The target is a PhoU domain-containing protein from Dictyobacter, possibly just one domain of it.

Target sequence: MAGSQVAVLRQQIESICFSMNRGLSGLASGTARHTFIVHKHMELQSAQEQLAHVIGDEKSIVTMCEIYERSVVDG

Starting antibody Fv, numbered sequentially along each chain: VH: QVQLQESGPGLVKPSETLSLTCAVSGYSILEPVSWGWIRQPPGKGLEWIGSIYLAIFTKYNPSLKSRVTISVDTSKNQFSLKLSSVTAADTAVYYCAGSRTLFRGYDNWGQGTLVTVSS VL: QSVLTQPPSVSAAPGQKVTISCSGSSSIMGKNYVSWYQQLPGTAPKKLIYDDSKRPSGIPDRFSGSKSGTSATLGITGLQTGDEADYYCGTWEDVFNPVFGGGTKLEIK

Here is the predicted structure of the unmutated complex.
Amino acid sequence: MAGSQVAVLRQQIESICFSMNRGLSGLASGTARHTFIVHKHMELQSAQEQLAHVIGDEKSIVTMCEIYERSVVDG
Amino acid sequence: QVQLQESGPGLVKPSETLSLTCAVSGYSILEPVSWGWIRQPPGKGLEWIGSIYLAIFTKYNPSLKSRVTISVDTSKNQFSLKLSSVTAADTAVYYCAGSRTLFRGYDNWGQGTLVTVSS
Amino acid sequence: QSVLTQPPSVSAAPGQKVTISCSGSSSIMGKNYVSWYQQLPGTAPKKLIYDDSKRPSGIPDRFSGSKSGTSATLGITGLQTGDEADYYCGTWEDVFNPVFGGGTKLEIK
Repeated sequence: MAGSQVAVLRQQIESICFSMNRGLSGLASGTARHTFIVHKHMELQSAQEQLAHVIGDEKSIVTMCEIYERSVVDG
Repeated sequence: QVQLQESGPGLVKPSETLSLTCAVSGYSILEPVSWGWIRQPPGKGLEWIGSIYLAIFTKYNPSLKSRVTISVDTSKNQFSLKLSSVTAADTAVYYCAGSRTLFRGYDNWGQGTLVTVSS
Repeated sequence: QSVLTQPPSVSAAPGQKVTISCSGSSSIMGKNYVSWYQQLPGTAPKKLIYDDSKRPSGIPDRFSGSKSGTSATLGITGLQTGDEADYYCGTWEDVFNPVFGGGTKLEIK
């Protein structure tokens, strides 16, 4: 049960980060890009908070940051 | 080019709150993995104050954490430091810095701003 | 304090080589990668080395890094007067707690 819940939440975080990367690649700089990033960060925070309830705060943040780094910063 | 610039009062009275802002230009403050504050007392080494990760999670140096707040203002593309109840020991050059990675150190640094705590 | 230990100063002549050490506990140095920073007088630190031995773009190959056990080493060859600076090692005490060494002043004599 908990392992399956973790896998779902990881997949949600991955999906959000994938969407951010595509939006950053497809949007020119400016207000639309900034608004998109802000909204995606709200989604990311919500998913991270749910993950934190299962695996704890620090592990959830490490998980989120590693997925983000791989998907958005390095991608 | 990514640029960071610290701003805030250079002189703070003991017991008051030190307040600094780091203005980020060149890209969105939400894009790097982390932003941090590091200070350096005159003639001494670097001391990490705290960091914020993806504008979500903050972590502070345990020796300072009761007095420190770091926050992000996404609309202004800035992040800030507040350090309460300062003493002369808090006199230092304060740097803001950013990292694109979780474990490879800080990539971009501001020029630093001297804050003196004095009566 | 879980502190990274560096010598307070080193000196060498122009054109020579110097090494700067950084040591700490196995719980820190045995688990985590080390970065190195150069701080020229009156300036902010600049990253020289990450992941123990890798150089960021734009850092000349006369700067090198290595780690063995609980000790990391910054090597600088072909010393120039512009290399006179303070050098810091950095790593993590915890996942989110960066720590710095005390710094090493390099003097070019």

Every structure and binding effect here, however plausible, is computed rather than measured.

## Trial 1

We begin with VH E31T + VH L54F + VL F96G. In CDR-H1, Glu31 forms a salt bridge with target Arg33 and a backbone hydrogen bond to Tyr68. Leu54, in CDR-H2, rests on target Met64, Cys65 and Tyr68, while Phe96, in CDR-L3, covers target Glu58, Ile61 and Val62.

Predicted affinity decreases sharply, so the start remains our working design. The complex cannot be modelled reliably. Losing a charge pair and a whole hydrophobic side chain could be costly, but we cannot single out one substitution.

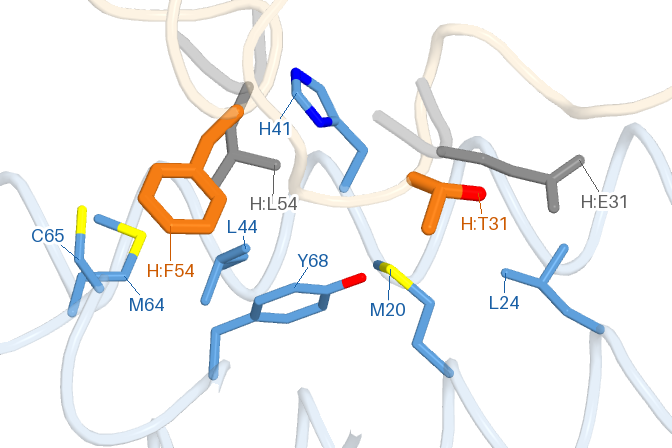
VH L54F and VH E31T near target His41, Met64, Cys65 and Tyr68, with old side chains gray, new ones orange and target residues blue. Dashes in these pictures mark polar contacts in a single prediction; the discussion ignores those that don't recur across predictions.

## Trial 2

Next is VH I56L, in CDR-H2, where isoleucine touches target Gln45 and Met64.

It comes out behind in the prediction and is dropped. Leucine keeps only Gln45, VH Phe57 takes up Met64, and VH Lys59 loses its salt bridge to target Glu58. Moving the branch point of the side chain may unsettle the loop.

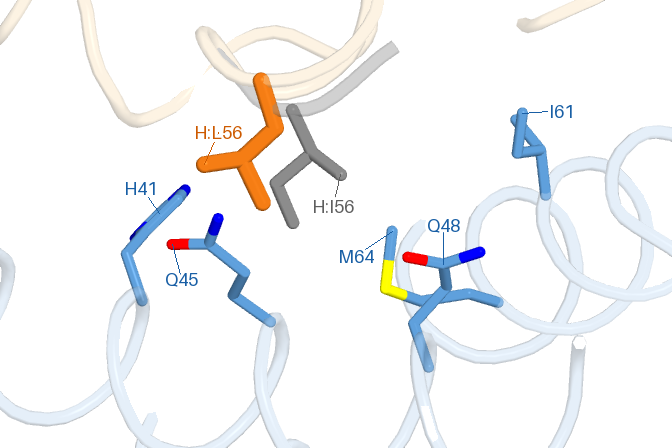
VH I56L with target Gln45, Ile61 and Met64.

## Trial 3

VL V95L lengthens a CDR-L3 side chain that leans on target Val62.

This is predicted to be harmless but brings no gain, so valine stays. Leucine also reaches target Glu58, whose charged end probably offers a hydrocarbon little.

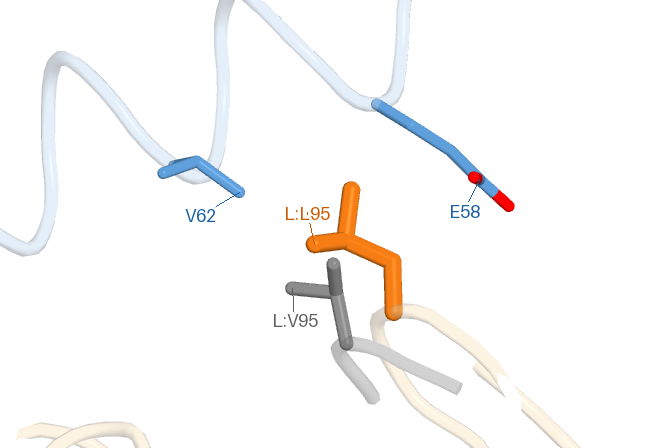
VL V95L with target Glu58 and Val62.

## Trial 4

Now take VH P32M + K59H + L102F. Pro32, in CDR-H1, grazes target Tyr68, and Lys59, in CDR-H2, pairs with target Glu58. Leu102, in CDR-H3, meets target Cys65 and makes a backbone hydrogen bond to Glu69.

The combination is predicted to be very damaging, and we discard it. No dependable binding arrangement emerges. Histidine may be too short and weakly charged to replace lysine, or phenylalanine too bulky, but the effects cannot be separated.

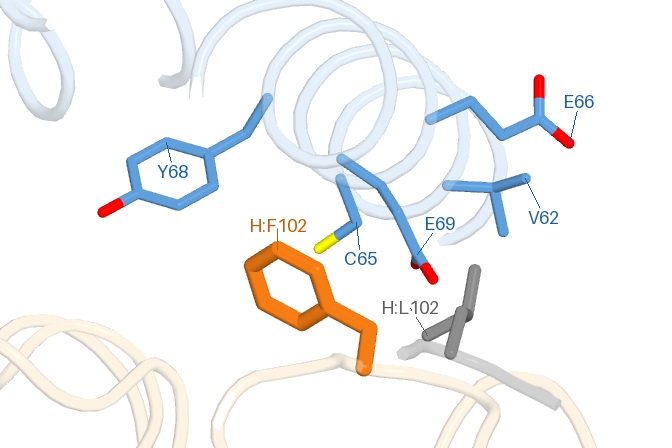
VH L102F with target Val62, Cys65 and Glu69.

## Trial 5

VL F96I replaces the CDR-L3 ring lying across target Glu58, Ile61 and Val62.

Predicted affinity increases, and this becomes the working design. Isoleucine itself only brushes Glu58 and Val62, so look at CDR-H2. VH Tyr53 gains target Ile61, VH Leu54 gains a backbone hydrogen bond to target His41, and VH Ile56 trades target Met64 for Gln48. Removing the ring may let that loop settle more favorably.

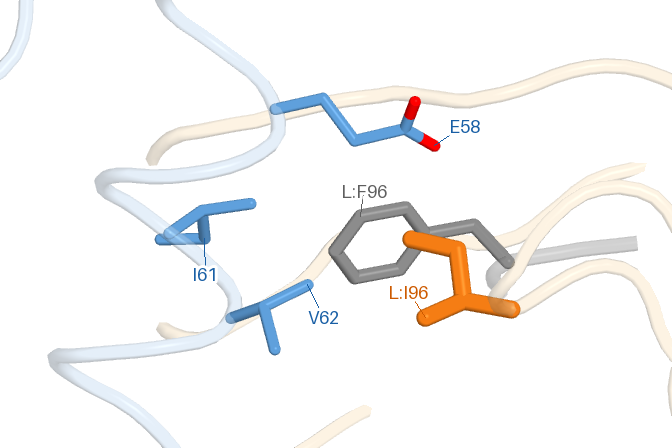
VL F96I with target Glu58, Ile61 and Val62.

## Trial 6

Here we try VH L54F alone. The leucine now sits against target Ile61, Met64, Cys65 and Tyr68, with its backbone bonded to His41.

The variant comes out ahead in the prediction, and we carry it forward. Phenylalanine gives up Ile61 but keeps the rest, and its broad face probably suits this patch of sulfur-containing and aromatic side chains. That suggests the trouble in trial 1 came from the other substitutions or their combination with this one.

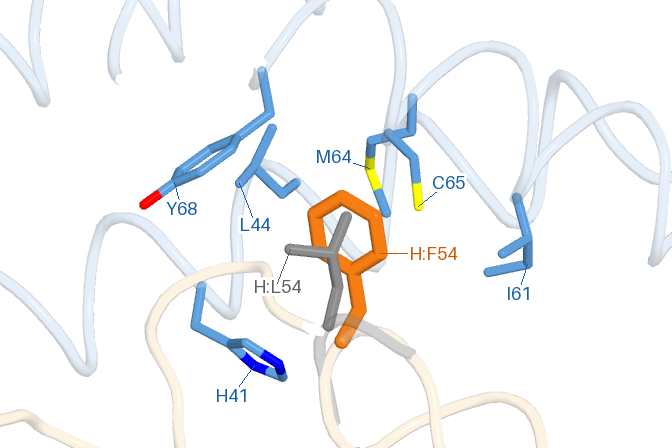
VH L54F with target His41, Met64, Cys65 and Tyr68.

## Trial 7

Consider VH F57Y + VH L102A + VL M29I. Phe57, in CDR-H2, lies along target Asp57, Glu58 and Ile61, and Leu102 now touches target Val62 and Cys65. Met29, in CDR-L1, has no lasting contact with the target.

Together they are predicted to be advantageous, and all three enter the working design. Tyrosine adds a hydrogen bond to Glu58, while VL Ile29 stays clear of the target. Alanine nestles against Cys65 and Glu69, bonding to the latter through its backbone. Neighboring VH Phe103 gains target Cys65, Glu66 and Glu69, although other CDR-H3 contacts are lost. A smaller residue may let this loop reseat, but the credit belongs to the set.

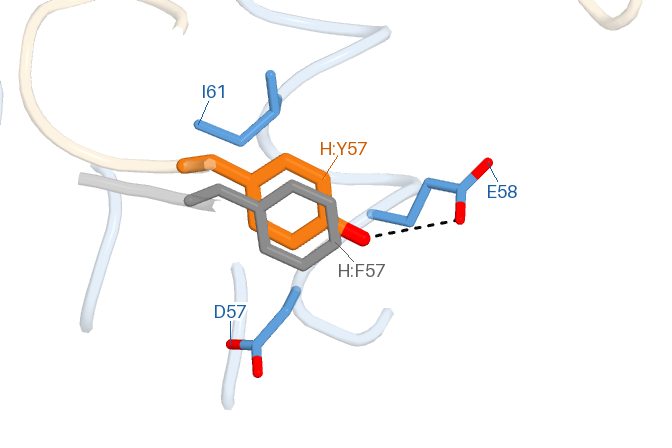
VH F57Y with target Asp57, Glu58 and Ile61.

## Trial 8

VH I56Y puts a ring where isoleucine now meets target Gln45 and Ile61.

The prediction puts it behind, so isoleucine stays. Tyrosine reaches target Gln45, Gln48 and Met64 and hydrogen-bonds to Gln48, yet VH Tyr57 and Lys59 lose their packing against target Glu58, and the Tyr57 hydrogen bond goes too. The local gain seems to come at the neighbors' expense.

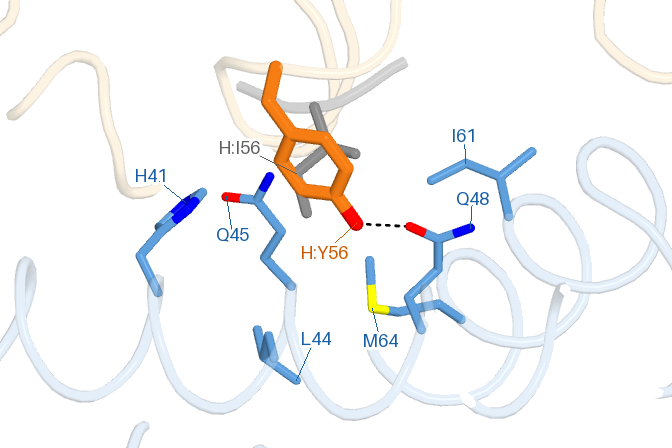
VH I56Y with target Gln45, Gln48 and Met64.

## Trial 9

We turn to VH V33I + Y53R + F103L. Val33, in CDR-H1, touches target Tyr68, and Tyr53, in CDR-H2, covers target Ile61 and Cys65. Phe103, in CDR-H3, spans target Cys65, Glu66 and Glu69, with a backbone hydrogen bond to Glu69.

This set falls far behind in the prediction and is abandoned. The antibody shifts on the target. Isoleucine loses steady contact, arginine moves to Tyr68 and pairs with Glu69, and leucine slides toward target Arg70 and Val73. VH Phe54 leaves target Met64 and Cys65. The new salt bridge apparently cannot repay the lost packing, though no single substitution can be blamed.

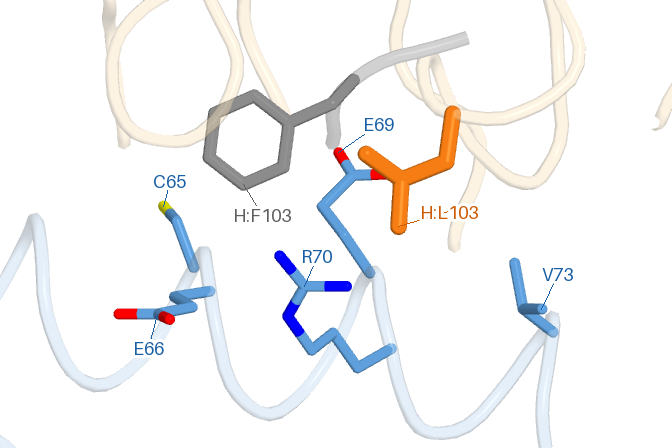
VH F103L with target Cys65, Glu69, Arg70 and Val73.

## Trial 10

VH T101L alters a CDR-H3 threonine resting on target Val72.

Predicted affinity is essentially unchanged, and we keep threonine. Leucine adds target Tyr68 and Glu69, but VH Ala102 loses its packing and hydrogen bond with Glu69. The two effects may cancel.

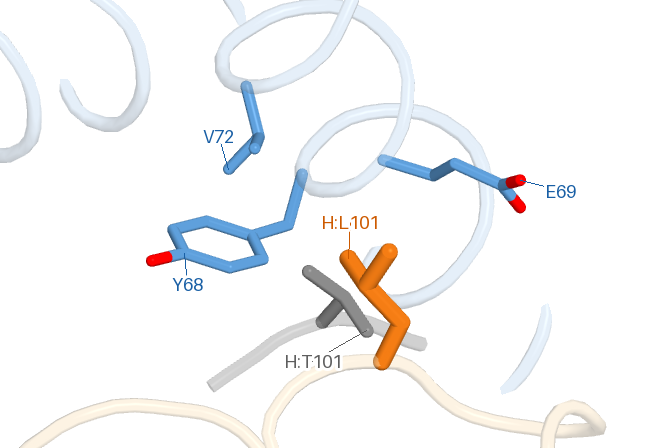
VH T101L with target Tyr68, Glu69 and Val72.

## Trial 11

With VH I56P, we return to the isoleucine touching target Gln45 and Ile61.

Proline is predicted to be strongly harmful and is set aside. It scarcely reaches Gln45. The backbone bond to target His41 passes from VH Phe54 to Ala55, and VH Tyr57 lets go of target Glu58. As with leucine and tyrosine, the neighbors are disturbed, which suggests isoleucine supports the shape of CDR-H2.

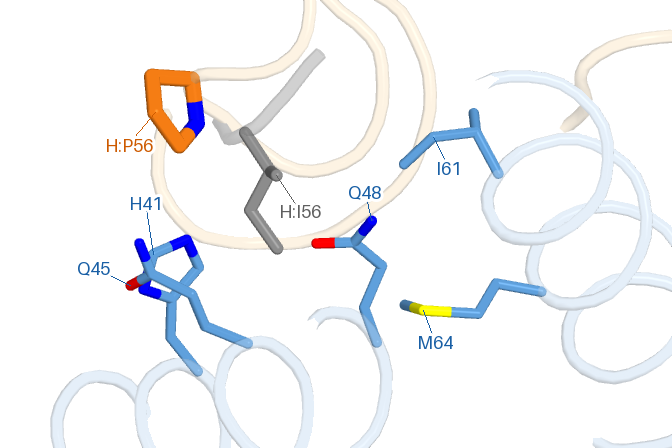
VH I56P with target His41, Gln45 and Ile61.

## Trial 12

VH F103M exchanges the ring over target Cys65, Glu66 and Glu69 for a flexible chain.

It is predicted to be tolerated, without displacing the working design. Methionine keeps Glu66 and Glu69 but loses Cys65 and the backbone hydrogen bond. Elsewhere, target Asp74 pairs with VL Lys54 while also nearing the like-charged VL Asp51. Gains and losses seem to balance, so a ring looks optional here.

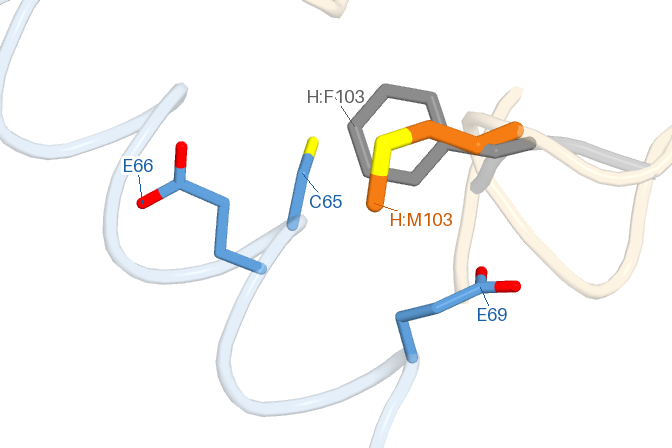
VH F103M with target Cys65, Glu66 and Glu69.

## Trial 13

VH V33L enlarges the valine beside target Tyr68.

The variant comes out level in the prediction, and valine remains. Leucine touches the same tyrosine, while VH Ile56 and Ala102 shed a little packing. The extra carbon apparently finds nothing new to cover.

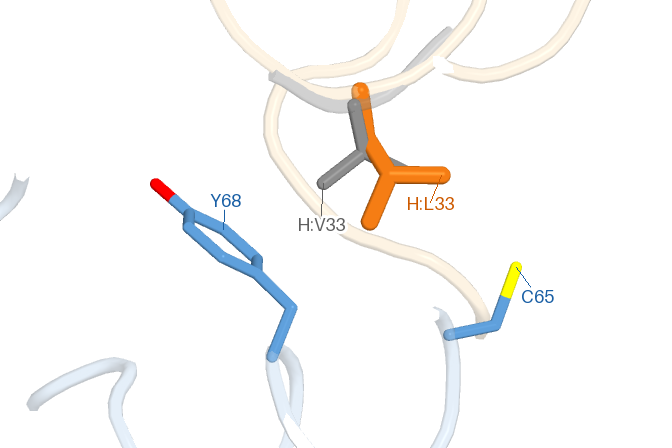
VH V33L with target Cys65 and Tyr68.

## Trial 14

Now we isolate VH P32M. In the working design, the proline sits against target Met20 and Tyr68.

Predicted affinity holds steady, so we leave proline in place. Methionine makes no persistent contact, but VH Glu31 gains a backbone hydrogen bond to Tyr68 and VH Val33 reaches target Cys65, perhaps offsetting losses elsewhere. It seems unlikely that this substitution alone caused the drop in trial 4.

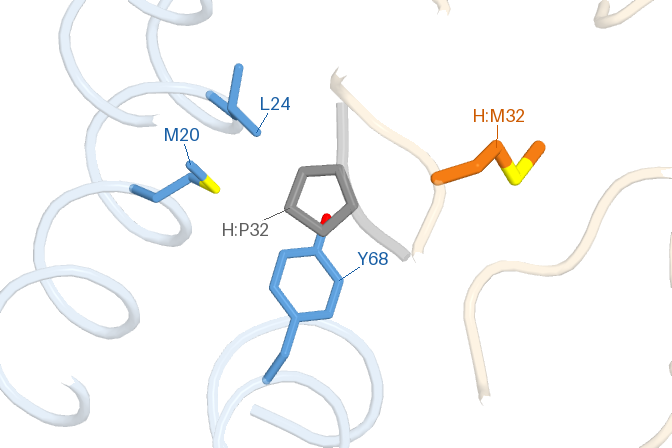
VH P32M with target Met20, Leu24 and Tyr68.

## Trial 15

VH T101S trims a methyl group from the threonine on target Val72.

The change is predicted to be harmless, with no benefit to carry forward. Serine leaves Val72 and hydrogen-bonds to target Glu69, while VH Ala102 loses its own hold on that glutamate. As with leucine, one contact to Glu69 appears to replace another.

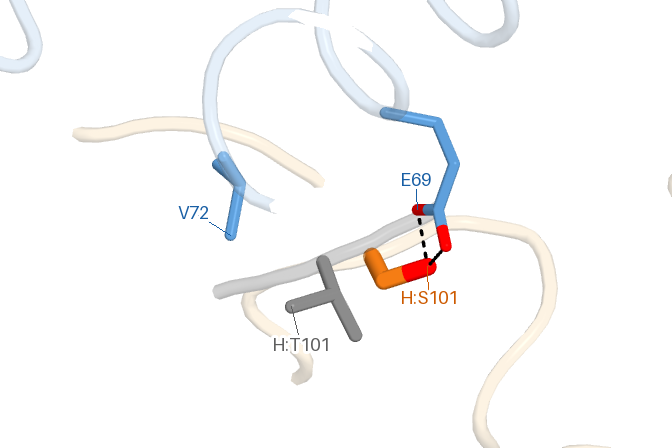
VH T101S with target Glu69 and Val72.

## Trial 16

VH P32Q offers a polar side chain in place of the proline against target Met20 and Tyr68.

The prediction shows little difference, and proline stays. Like methionine, glutamine finds no stable partner, while VH Glu31 and Val33 make the same gains as before. The proline's own contacts therefore look dispensable.

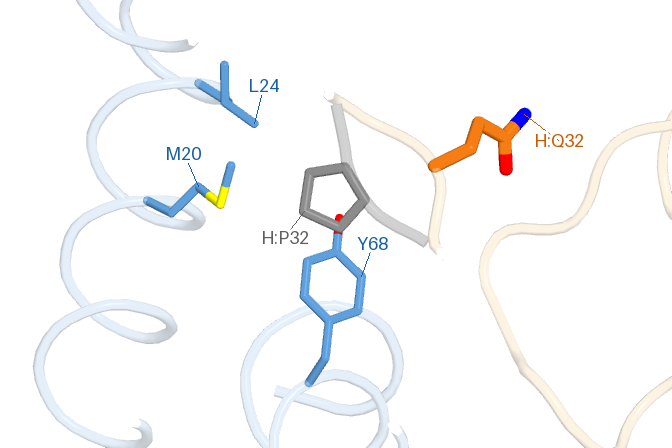
VH P32Q with target Met20, Leu24 and Tyr68.

## Trial 17

VL I96L swaps in an isomer of the isoleucine now touching target Val62 and Cys65.

Leucine is predicted to be tolerated, and the working design stands. It meets target Glu58, Ile61 and Val62, as the original phenylalanine did. Since isoleucine did better than that ring, moderate size may matter more here than the exact partners.

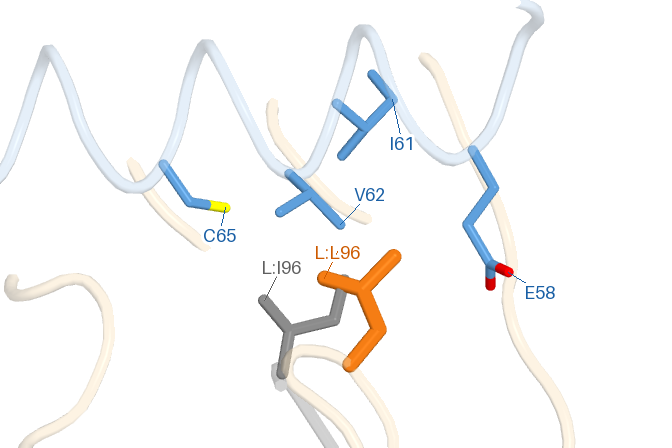
VL I96L with target Glu58, Ile61, Val62 and Cys65.

## Trial 18

VH Y57F removes the hydroxyl from the ring that lies along target Asp57, Glu58 and Ile61 and hydrogen-bonds to Glu58.

Predicted affinity barely moves, and tyrosine is retained. Phenylalanine keeps the same packing partners without the bond. The hydroxyl thus seems to add little, and the gain in trial 7 more likely involves VH L102A, although that substitution is never tested alone.

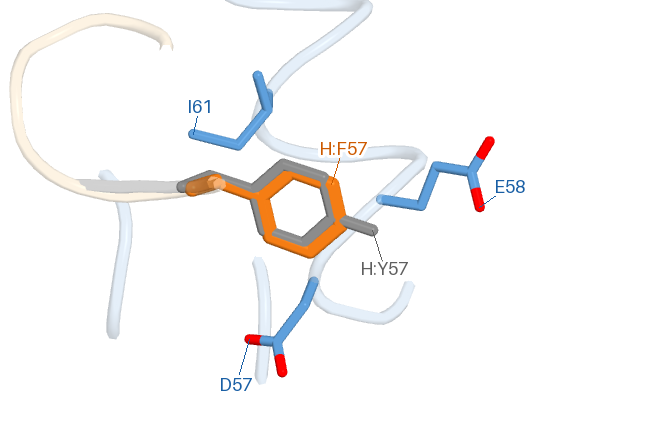
VH Y57F with target Asp57, Glu58 and Ile61.

## What the predictions favor

The best design overall comes from trial 7 and carries VH L54F + VH F57Y + VH L102A + VL M29I + VL F96I. It has a confidently modelled interface and comes out far ahead of the start in the prediction.

Final sequence: VH: QVQLQESGPGLVKPSETLSLTCAVSGYSILEPVSWGWIRQPPGKGLEWIGSIYFAIYTKYNPSLKSRVTISVDTSKNQFSLKLSSVTAADTAVYYCAGSRTAFRGYDNWGQGTLVTVSS VL: QSVLTQPPSVSAAPGQKVTISCSGSSSIIGKNYVSWYQQLPGTAPKKLIYDDSKRPSGIPDRFSGSKSGTSATLGITGLQTGDEADYYCGTWEDVINPVFGGGTKLEIK

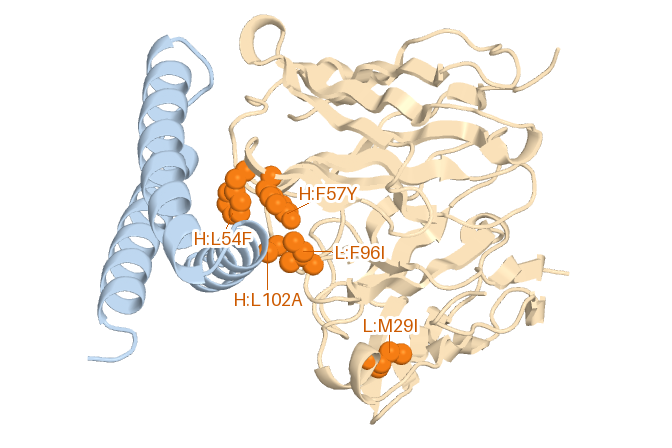
The final complex, with the target pale blue, the binder pale orange and side chains that differ from the start as orange spheres.

The predictions favor covering the target's helical face around Ile61, Met64, Cys65 and Tyr68, chiefly with CDR-H2. That means phenylalanine at VH 54, isoleucine at VH 56 and either tyrosine or phenylalanine at VH 57. Beside them, VL 96 does best with a medium aliphatic side chain, isoleucine or leucine.

Near target Glu69, they favor a small residue at VH 102, on less direct evidence, next to phenylalanine or methionine at VH 103. VH 32, 33 and 101 and VL 95 accept the single substitutions tried without gaining from them.

It looks prudent to keep VH Tyr53 and the salt bridges from VH Glu31 to target Arg33 and VH Lys59 to target Glu58, though these residues change only within combinations. Those combinations are to be avoided, as are leucine, tyrosine and proline at VH 56. Above all, the predictions do not reward a new contact that pulls neighboring residues off the target.